# Fitting an antibody to the advillin headpiece

The headpiece (HP) domain of rat advillin poses a mixed chemical problem. Its small, largely helical surface sets hydrophobic side chains beside charges and exposed backbone, so an antibody must cover oily patches without leaving buried polar groups unpaired. None of these antibodies has been made or assayed; all structures and outcomes are computed.

Target sequence: ESGPKYYPVEVLLKSQDQELPEDVDPTKKENYLSERDFVSVFGITRGQFVSLPGWKQLQLKKEAGLF

Starting antibody Fv: VH: EVQLVESGGGLVQPGGSLRLSCAASGFLFLVHKMNWVRQAPGKGLEWVGEIGGLGHGGTTHYAESVKGRFTISRDDSKNSLYLQMNSLKTEDTAVYYCARFGAVIPVGPGNKYAKAPWGQGTTVTVSS VL: DIVMTQTPLSLSVTPGQPASISCKSSQSLLKEHGQYLLNWVLQKPGQSPQRLIYEASNRASGVPDRFSGSGSGTDFTLKISRVEAEDVGVYYCMQDLGLVTFGQGTKLEIK

Predicted structure:
Amino acid sequence: ESGPKYYPVEVLLKSQDQELPEDVDPTKKENYLSERDFVSVFGITRGQFVSLPGWKQLQLKKEAGLF
Amino acid sequence: EVQLVESGGGLVQPGGSLRLSCAASGFLFLVHKMNWVRQAPGKGLEWVGEIGGLGHGGTTHYAESVKGRFTISRDDSKNSLYLQMNSLKTEDTAVYYCARFGAVIPVGPGNKYAKAPWGQGTTVTVSS
Amino acid sequence: DIVMTQTPLSLSVTPGQPASISCKSSQSLLKEHGQYLLNWVLQKPGQSPQRLIYEASNRASGVPDRFSGSGSGTDFTLKISRVEAEDVGVYYCMQDLGLVTFGQGTKLEIK
């Protein structure tokens, strides 16, 4: 099955008690943000984000509610 | 431009109630923890409470001085933060600010280390 | 609650001279990886507060480079290398490692 590439931020931020789409890897929710939404959530581009140390990437995801 | 605008302040008698609003614009409100801070006349800043963003279930925490009397809520569809104040006391007299403290910590070009936005404040006076 | 203690509470400075404000917390403000959740906030007369420094040493956007923050653990310092007339106001340290608390404030005046 081919799933959509991106989901609305609200869908990805729902609590653990809410259903995520079946094609979303819950450990990599940031991969399902459009580039516009990614910048809106993190304040930096995806390229800038991936250049950060792993601990910082995780911190930012947790602060946004995506991990 | 990031902006926070408080409203709803006024004069109220002890024991009364008042509801403050904070209208947010220029940022993705729903992801951010929001805070209320107050400042009594001639005094320093005092944190009142917080409410988490959507991804954290909107969990609230309060300063001990207001616990049980104040309730923070948000309406993400209206980009609005609220403070319901009940059983008001004269010591609640203050300018009330809404604020966003949690900053995205970007690195590299295009970083926005904008001042953590604070509103202009709304004045609450609790007096007989 | 984490108690924040500032010294001095009042500071009078000749224009062009340096200023230094100390903030001590009742417990370490370390979050992780050398990241200290200590902020410096300035409230100019008649204005709402504005953040100057976050994570102990990073200047917020638009803050002049004459402001610098330093420190670790429980001891933090805000320095202004050359005070200008526009720097008057009350300076607060603020932590957000736990539930937010502020120092008492340091009033900076020009003499």

Numbering runs sequentially along each chain. Antibody residues are marked heavy or light, and all others belong to the target. The starting antibody is the first lead.

## 1. Heavy V104F and light Q35V

The predicted effect of heavy V104F with light Q35V is probably negative. In CDR-H3, valine only grazes target F42 and G43, while phenylalanine rests against both, plus I44 and L60. The light-chain mutation trades a hydrogen bond to Q59 for contact with W55. The added packing may not repay that lost bond.

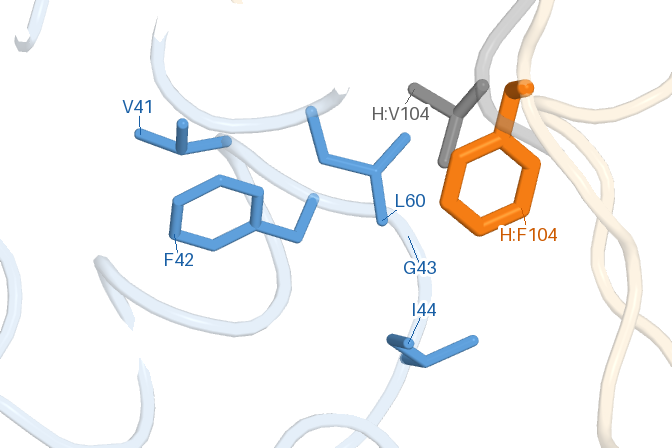
Heavy V104F near target F42, I44 and L60, with the old side chain gray, the new one orange and target residues blue. Each close-up shows one of several predicted models, with close polar atoms joined by dashes; only those that persist from model to model count as bonds in the text.

## 2. Heavy L54V and light K31S

Heavy L54V with light K31S gives a large predicted loss. In CDR-H2, the shorter valine keeps target L13 but loses E10. In CDR-L1, serine gives up lysine's salt bridge to E63 and its contact with Q59. The pose shifts, and either shortening could be responsible.

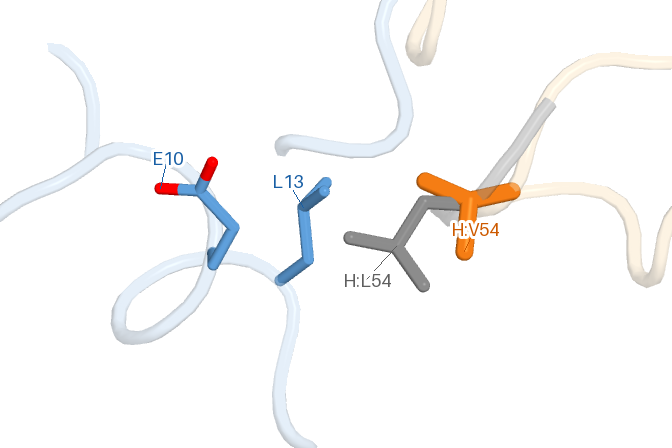
Heavy L54V beside target E10 and L13.

## 3. Heavy G55D and light H33V

With heavy G55D and light H33V, the antibody is far less likely to bind, by the model. Originally, the glycine brushes target L13 and G65, and the histidine lies against W55. The mutant cannot be placed reliably, so its contacts offer no explanation.

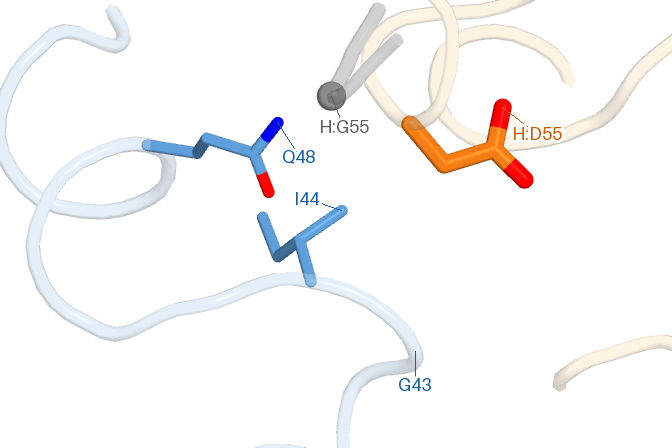
Heavy G55D with target G43, I44 and Q48, the old binder overlaid on the new pose.

## 4. Heavy A103K and heavy K112L

Heavy A103K and K112L together are predicted to improve binding. Heavy 103 only skims target E63, before and after. At heavy 112, a lysine with no stable partner becomes a leucine that touches V39 and G43 and forms a backbone-to-backbone hydrogen bond with G43. A nonpolar residue plausibly settles better here, though neither mutation is tested alone. Both enter the current lead.

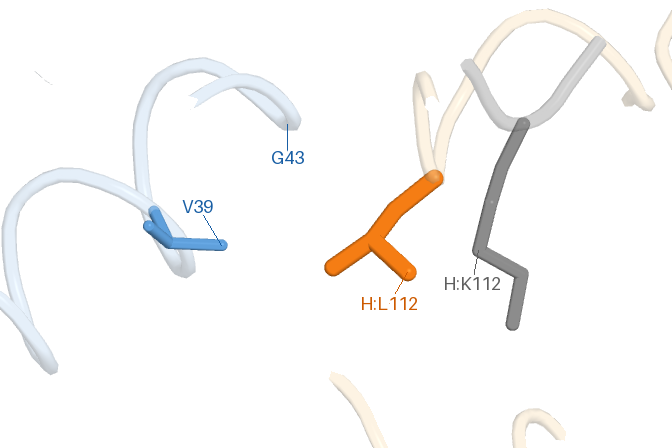
Heavy K112L beside target V39 and G43.

## 5. Heavy L28Y and heavy G55N

A large predicted loss follows heavy L28Y and G55N. In CDR-H1, tyrosine keeps leucine's contacts with target V9 and S40, reaches V41, and hydrogen-bonds to E10 and, through its backbone, S40. Asparagine bonds to the backbone of E63 and A64, but neighboring heavy H56 loses its bonds to the backbone of K62 and E63. The new bonds may displace more valuable ones.

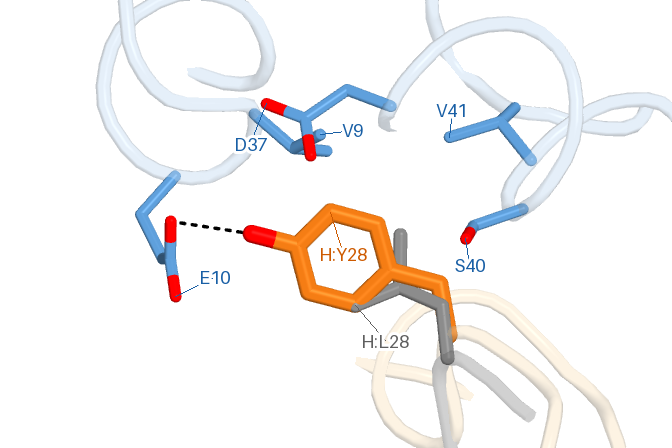
Heavy L28Y among target V9, E10, S40 and V41.

## 6. Heavy L54K and heavy G108S

Heavy L54K and G108S leave predicted binding about the same. Lysine retains target L13 but loses E10, while serine hydrogen-bonds to Q48, which glycine scarcely reaches. These changes may offset each other, and the current lead stays.

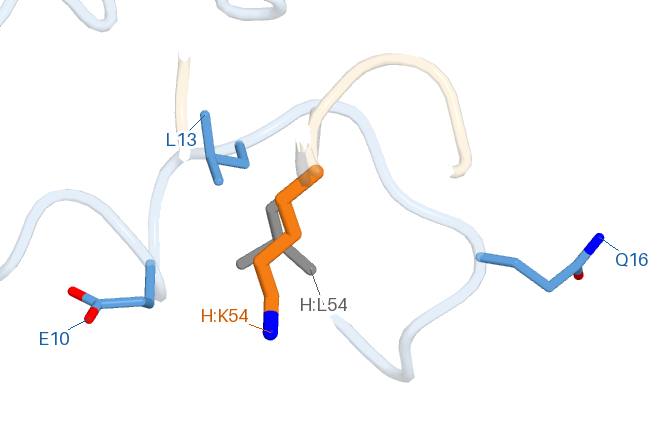
Heavy L54K near target E10, L13 and Q16.

## 7. Heavy P106F and light H33W

Heavy P106F with light H33W is predicted to impair binding severely. In the current lead, the proline sits against target I44 and L60, and the histidine against W55. No dependable pose emerges for the mutant. The larger rings may not fit, or CDR-H3 may need proline's rigidity.

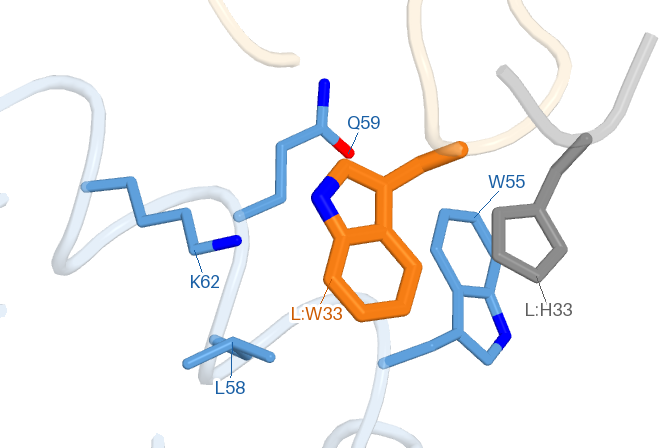
Light H33W with target W55, L58 and Q59, the old binder overlaid on the new pose.

## 8. Heavy G108S and heavy Y113F

Heavy G108S and Y113F bring a slight predicted gain. Phenylalanine preserves tyrosine's packing across target V41, F42 and G43 while dropping its hydrogen bond to the S40 backbone, which suggests that the hydroxyl is dispensable. Serine finds no lasting partner here. The contacts do not clearly explain the gain, but both mutations are carried forward.

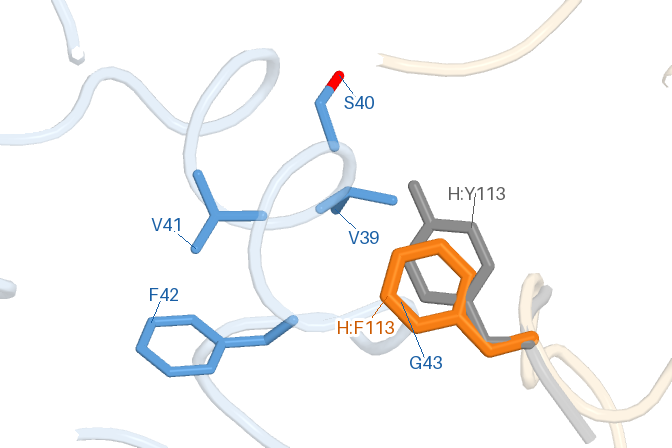
Heavy Y113F alongside target V39 through G43.

## 9. Heavy L54K and heavy L112K

For heavy L54K with heavy L112K, the predicted effect is negative. Lysine at heavy 54 touches target E10 and L13 but loses a backbone hydrogen bond to S15. Restoring lysine at heavy 112 removes the packing on V39 and G43 and the bond to G43. That reversal seems the likelier cause, given designs 4 and 6.

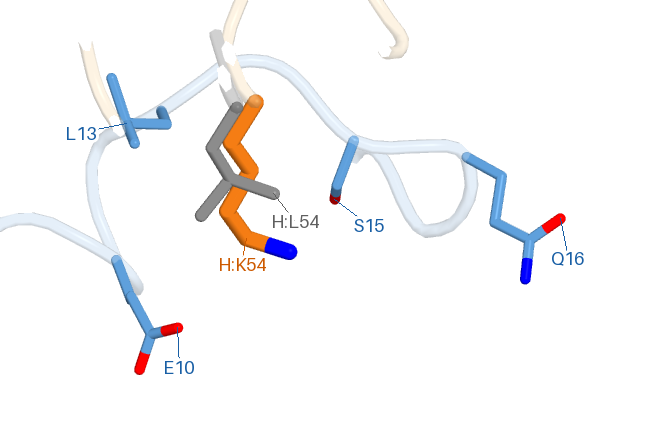
Heavy L54K with target E10, L13 and S15.

## 10. Heavy L30I and heavy I105V

Heavy L30I and I105V are roughly neutral in the model and are not kept. Heavy 30 still meets target E10, and valine at heavy 105 keeps I44 and L60 while adding L52. Similar side chains appear to do similar work.

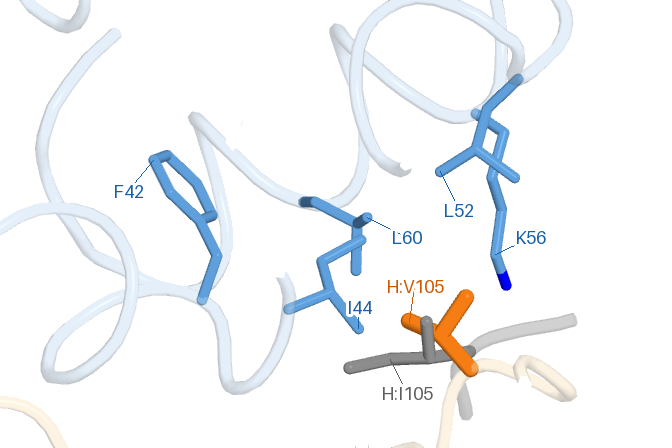
Heavy I105V among target I44, L52 and L60.

## 11. Heavy L30I and heavy L54K

Pairing heavy L30I with heavy L54K makes little predicted difference, so the current lead stands. Heavy 30 moves from target E10 to L13. The lysine also rests on L13, presumably through its hydrocarbon stem, but the backbone bond to S15 disappears.

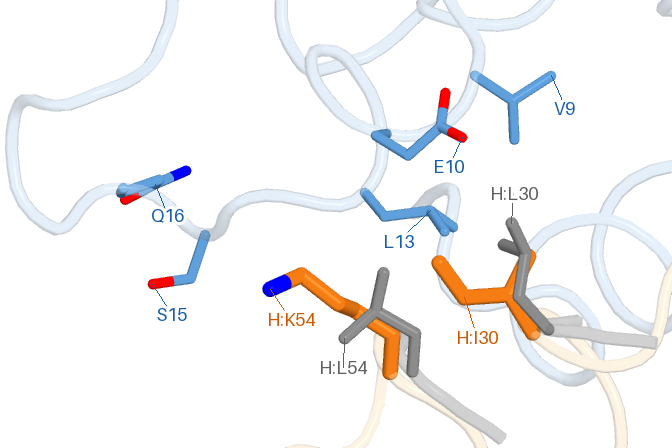
Heavy L54K and L30I near target E10, L13 and S15.

## 12. Heavy G55Y and heavy I105R

The predicted effect of heavy G55Y and I105R is strongly negative. Beforehand, the glycine lies close to target L13 through S15, A64 and G65, and the isoleucine contacts I44 and L60. The new pose is uncertain. Crowding by tyrosine and a charge on a hydrophobic patch are both plausible causes.

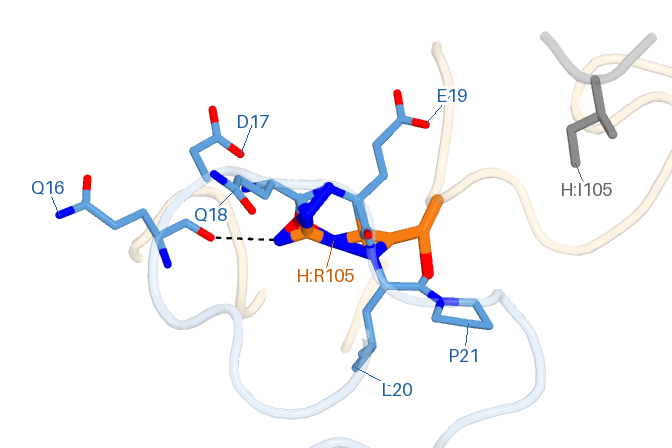
Heavy I105R with target Q16 through P21, the old binder overlaid on the new pose.

## 13. Heavy I105V and heavy F113H

Heavy I105V and F113H make the antibody less likely to bind, by the model. Valine maintains contact with target I44 and L60. Histidine, however, merely grazes G43, where phenylalanine covers V41 through G43. The smaller, more polar ring probably suits this stretch poorly.

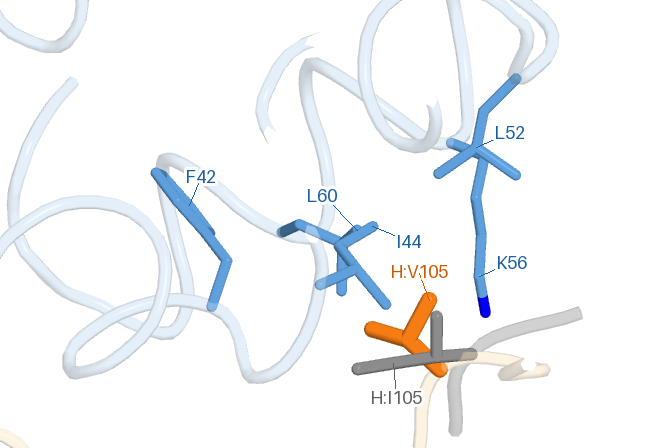
Heavy I105V near target F42, I44 and L60.

## 14. Heavy I105Q and heavy N111S

Predicted binding hardly changes with heavy I105Q and N111S, and neither is kept. Glutamine leaves target I44 and L60, while its backbone bonds to K56. Serine loosens asparagine's contact with I44. New packing of heavy V104 against Q59 and E63 may compensate.

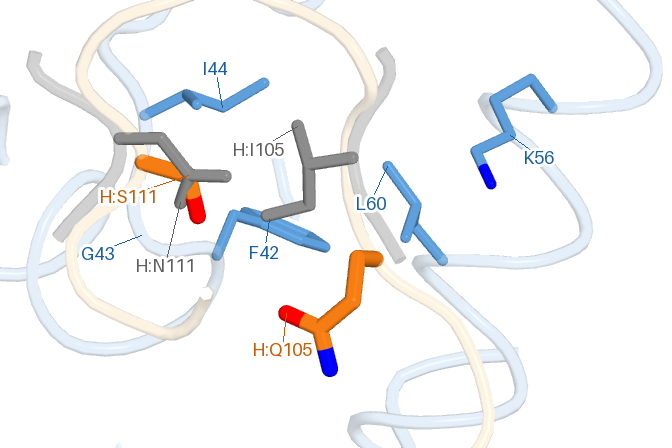
Heavy I105Q and N111S near target G43, I44, K56 and L60.

## 15. Heavy L54N and heavy I105R

Heavy L54N and I105R produce a large predicted loss. The mutations replace a leucine on target L13 and an isoleucine on I44 and L60, and the model finds no trustworthy arrangement. Arginine is shared with design 12, making it a suspect, although it is never tested alone.

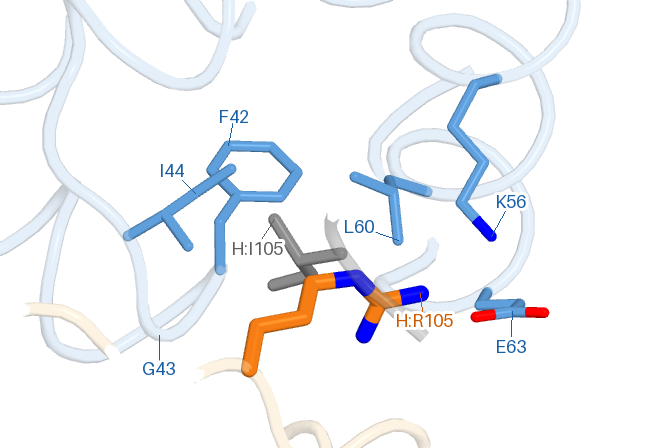
Heavy I105R with target I44, K56 and L60, the old binder overlaid on the new pose.

## 16. Heavy L54K and heavy I105V

Combining heavy L54K with heavy I105V has a positive predicted effect. Lysine keeps leucine's contact with target L13 and now forms a salt bridge to E10. Heavy 105 exchanges packing on I44 and L60 for a backbone hydrogen bond to K56. Nearby, heavy V104 meets Q59 and E63, and the backbone of heavy K103 bonds to E63.

Neither mutation brings a gain in its earlier pairings, so the benefit may depend on the combination. Both join the current lead.

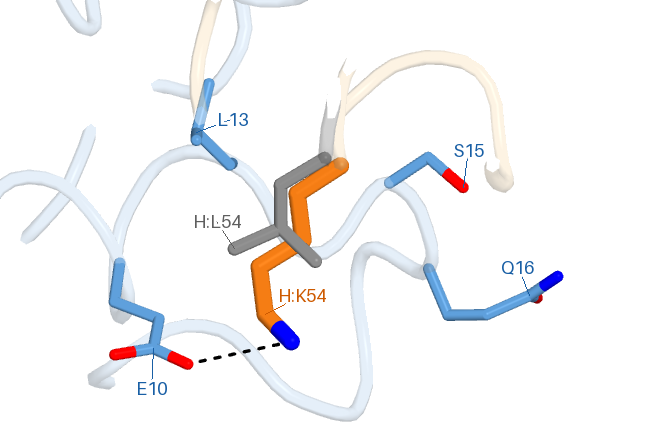
Heavy L54K beside target E10, L13, S15 and Q16.

## 17. Heavy P106N and heavy N111S

Heavy P106N and N111S are predicted to impair binding. Asparagine abandons proline's contacts with target I44 and L60, while serine turns a faint contact into a hydrogen bond to the G43 backbone. That bond apparently cannot make up for proline's nonpolar surface or its shaping of the loop.

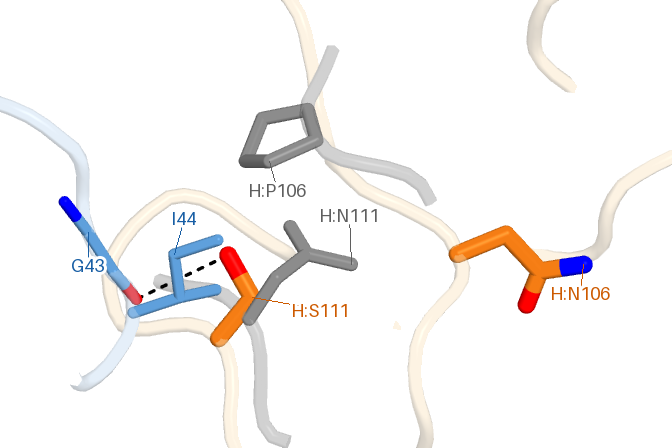
Heavy P106N and N111S with target G43 and I44, the old binder overlaid on the new pose.

## What this target wants

Design 16 is the overall best, with a confidently modelled interface and a large predicted gain over the start. It carries heavy L54K, A103K, I105V, G108S, K112L and Y113F.

Final sequence: VH: EVQLVESGGGLVQPGGSLRLSCAASGFLFLVHKMNWVRQAPGKGLEWVGEIGGKGHGGTTHYAESVKGRFTISRDDSKNSLYLQMNSLKTEDTAVYYCARFGKVVPVSPGNLFAKAPWGQGTTVTVSS VL: DIVMTQTPLSLSVTPGQPASISCKSSQSLLKEHGQYLLNWVLQKPGQSPQRLIYEASNRASGVPDRFSGSGSGTDFTLKISRVEAEDVGVYYCMQDLGLVTFGQGTKLEIK

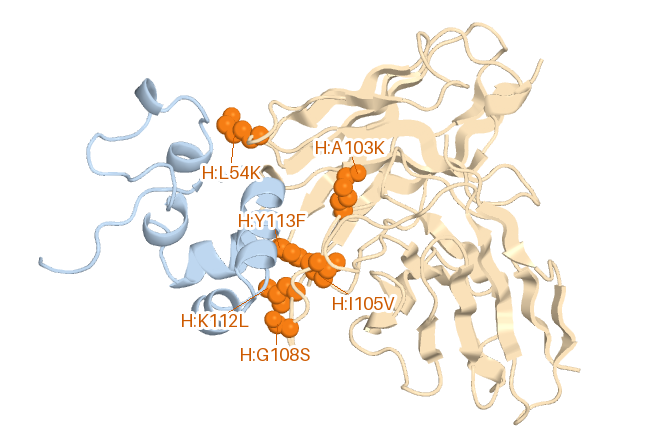
The final complex, with the target pale blue, the binder pale orange and side chains that differ from the start as orange spheres.

Because mutations come in pairs, preferences at single positions remain inferences. The predictions favor a CDR-H3 with nonpolar anchors: proline at heavy 106 against target I44 and L60, leucine at heavy 112 on G43, and phenylalanine at heavy 113 across V41 through G43. Backbone hydrogen bonds from heavy 103, 105, 109 and 112 tie the loop to E63, K56, Q48 and G43, respectively.

Around this core, they favor lysine at heavy 54, spanning L13 and E10, when valine occupies heavy 105. Heavy L28 covers V9 and S40, and heavy H56 holds the backbone of K62 and E63. Light K31, E32, H33 and Q35 supply polar side chains around target W55 and Q59, while light E55 pairs with target K56.

The predictions disfavor designs that replace heavy G55, heavy P106 or those CDR-L1 residues tested, and designs with arginine at heavy 105, lysine at heavy 112 or histidine at heavy 113. They also warn against adding bulk for the sake of extra contacts when established hydrogen bonds are lost in exchange.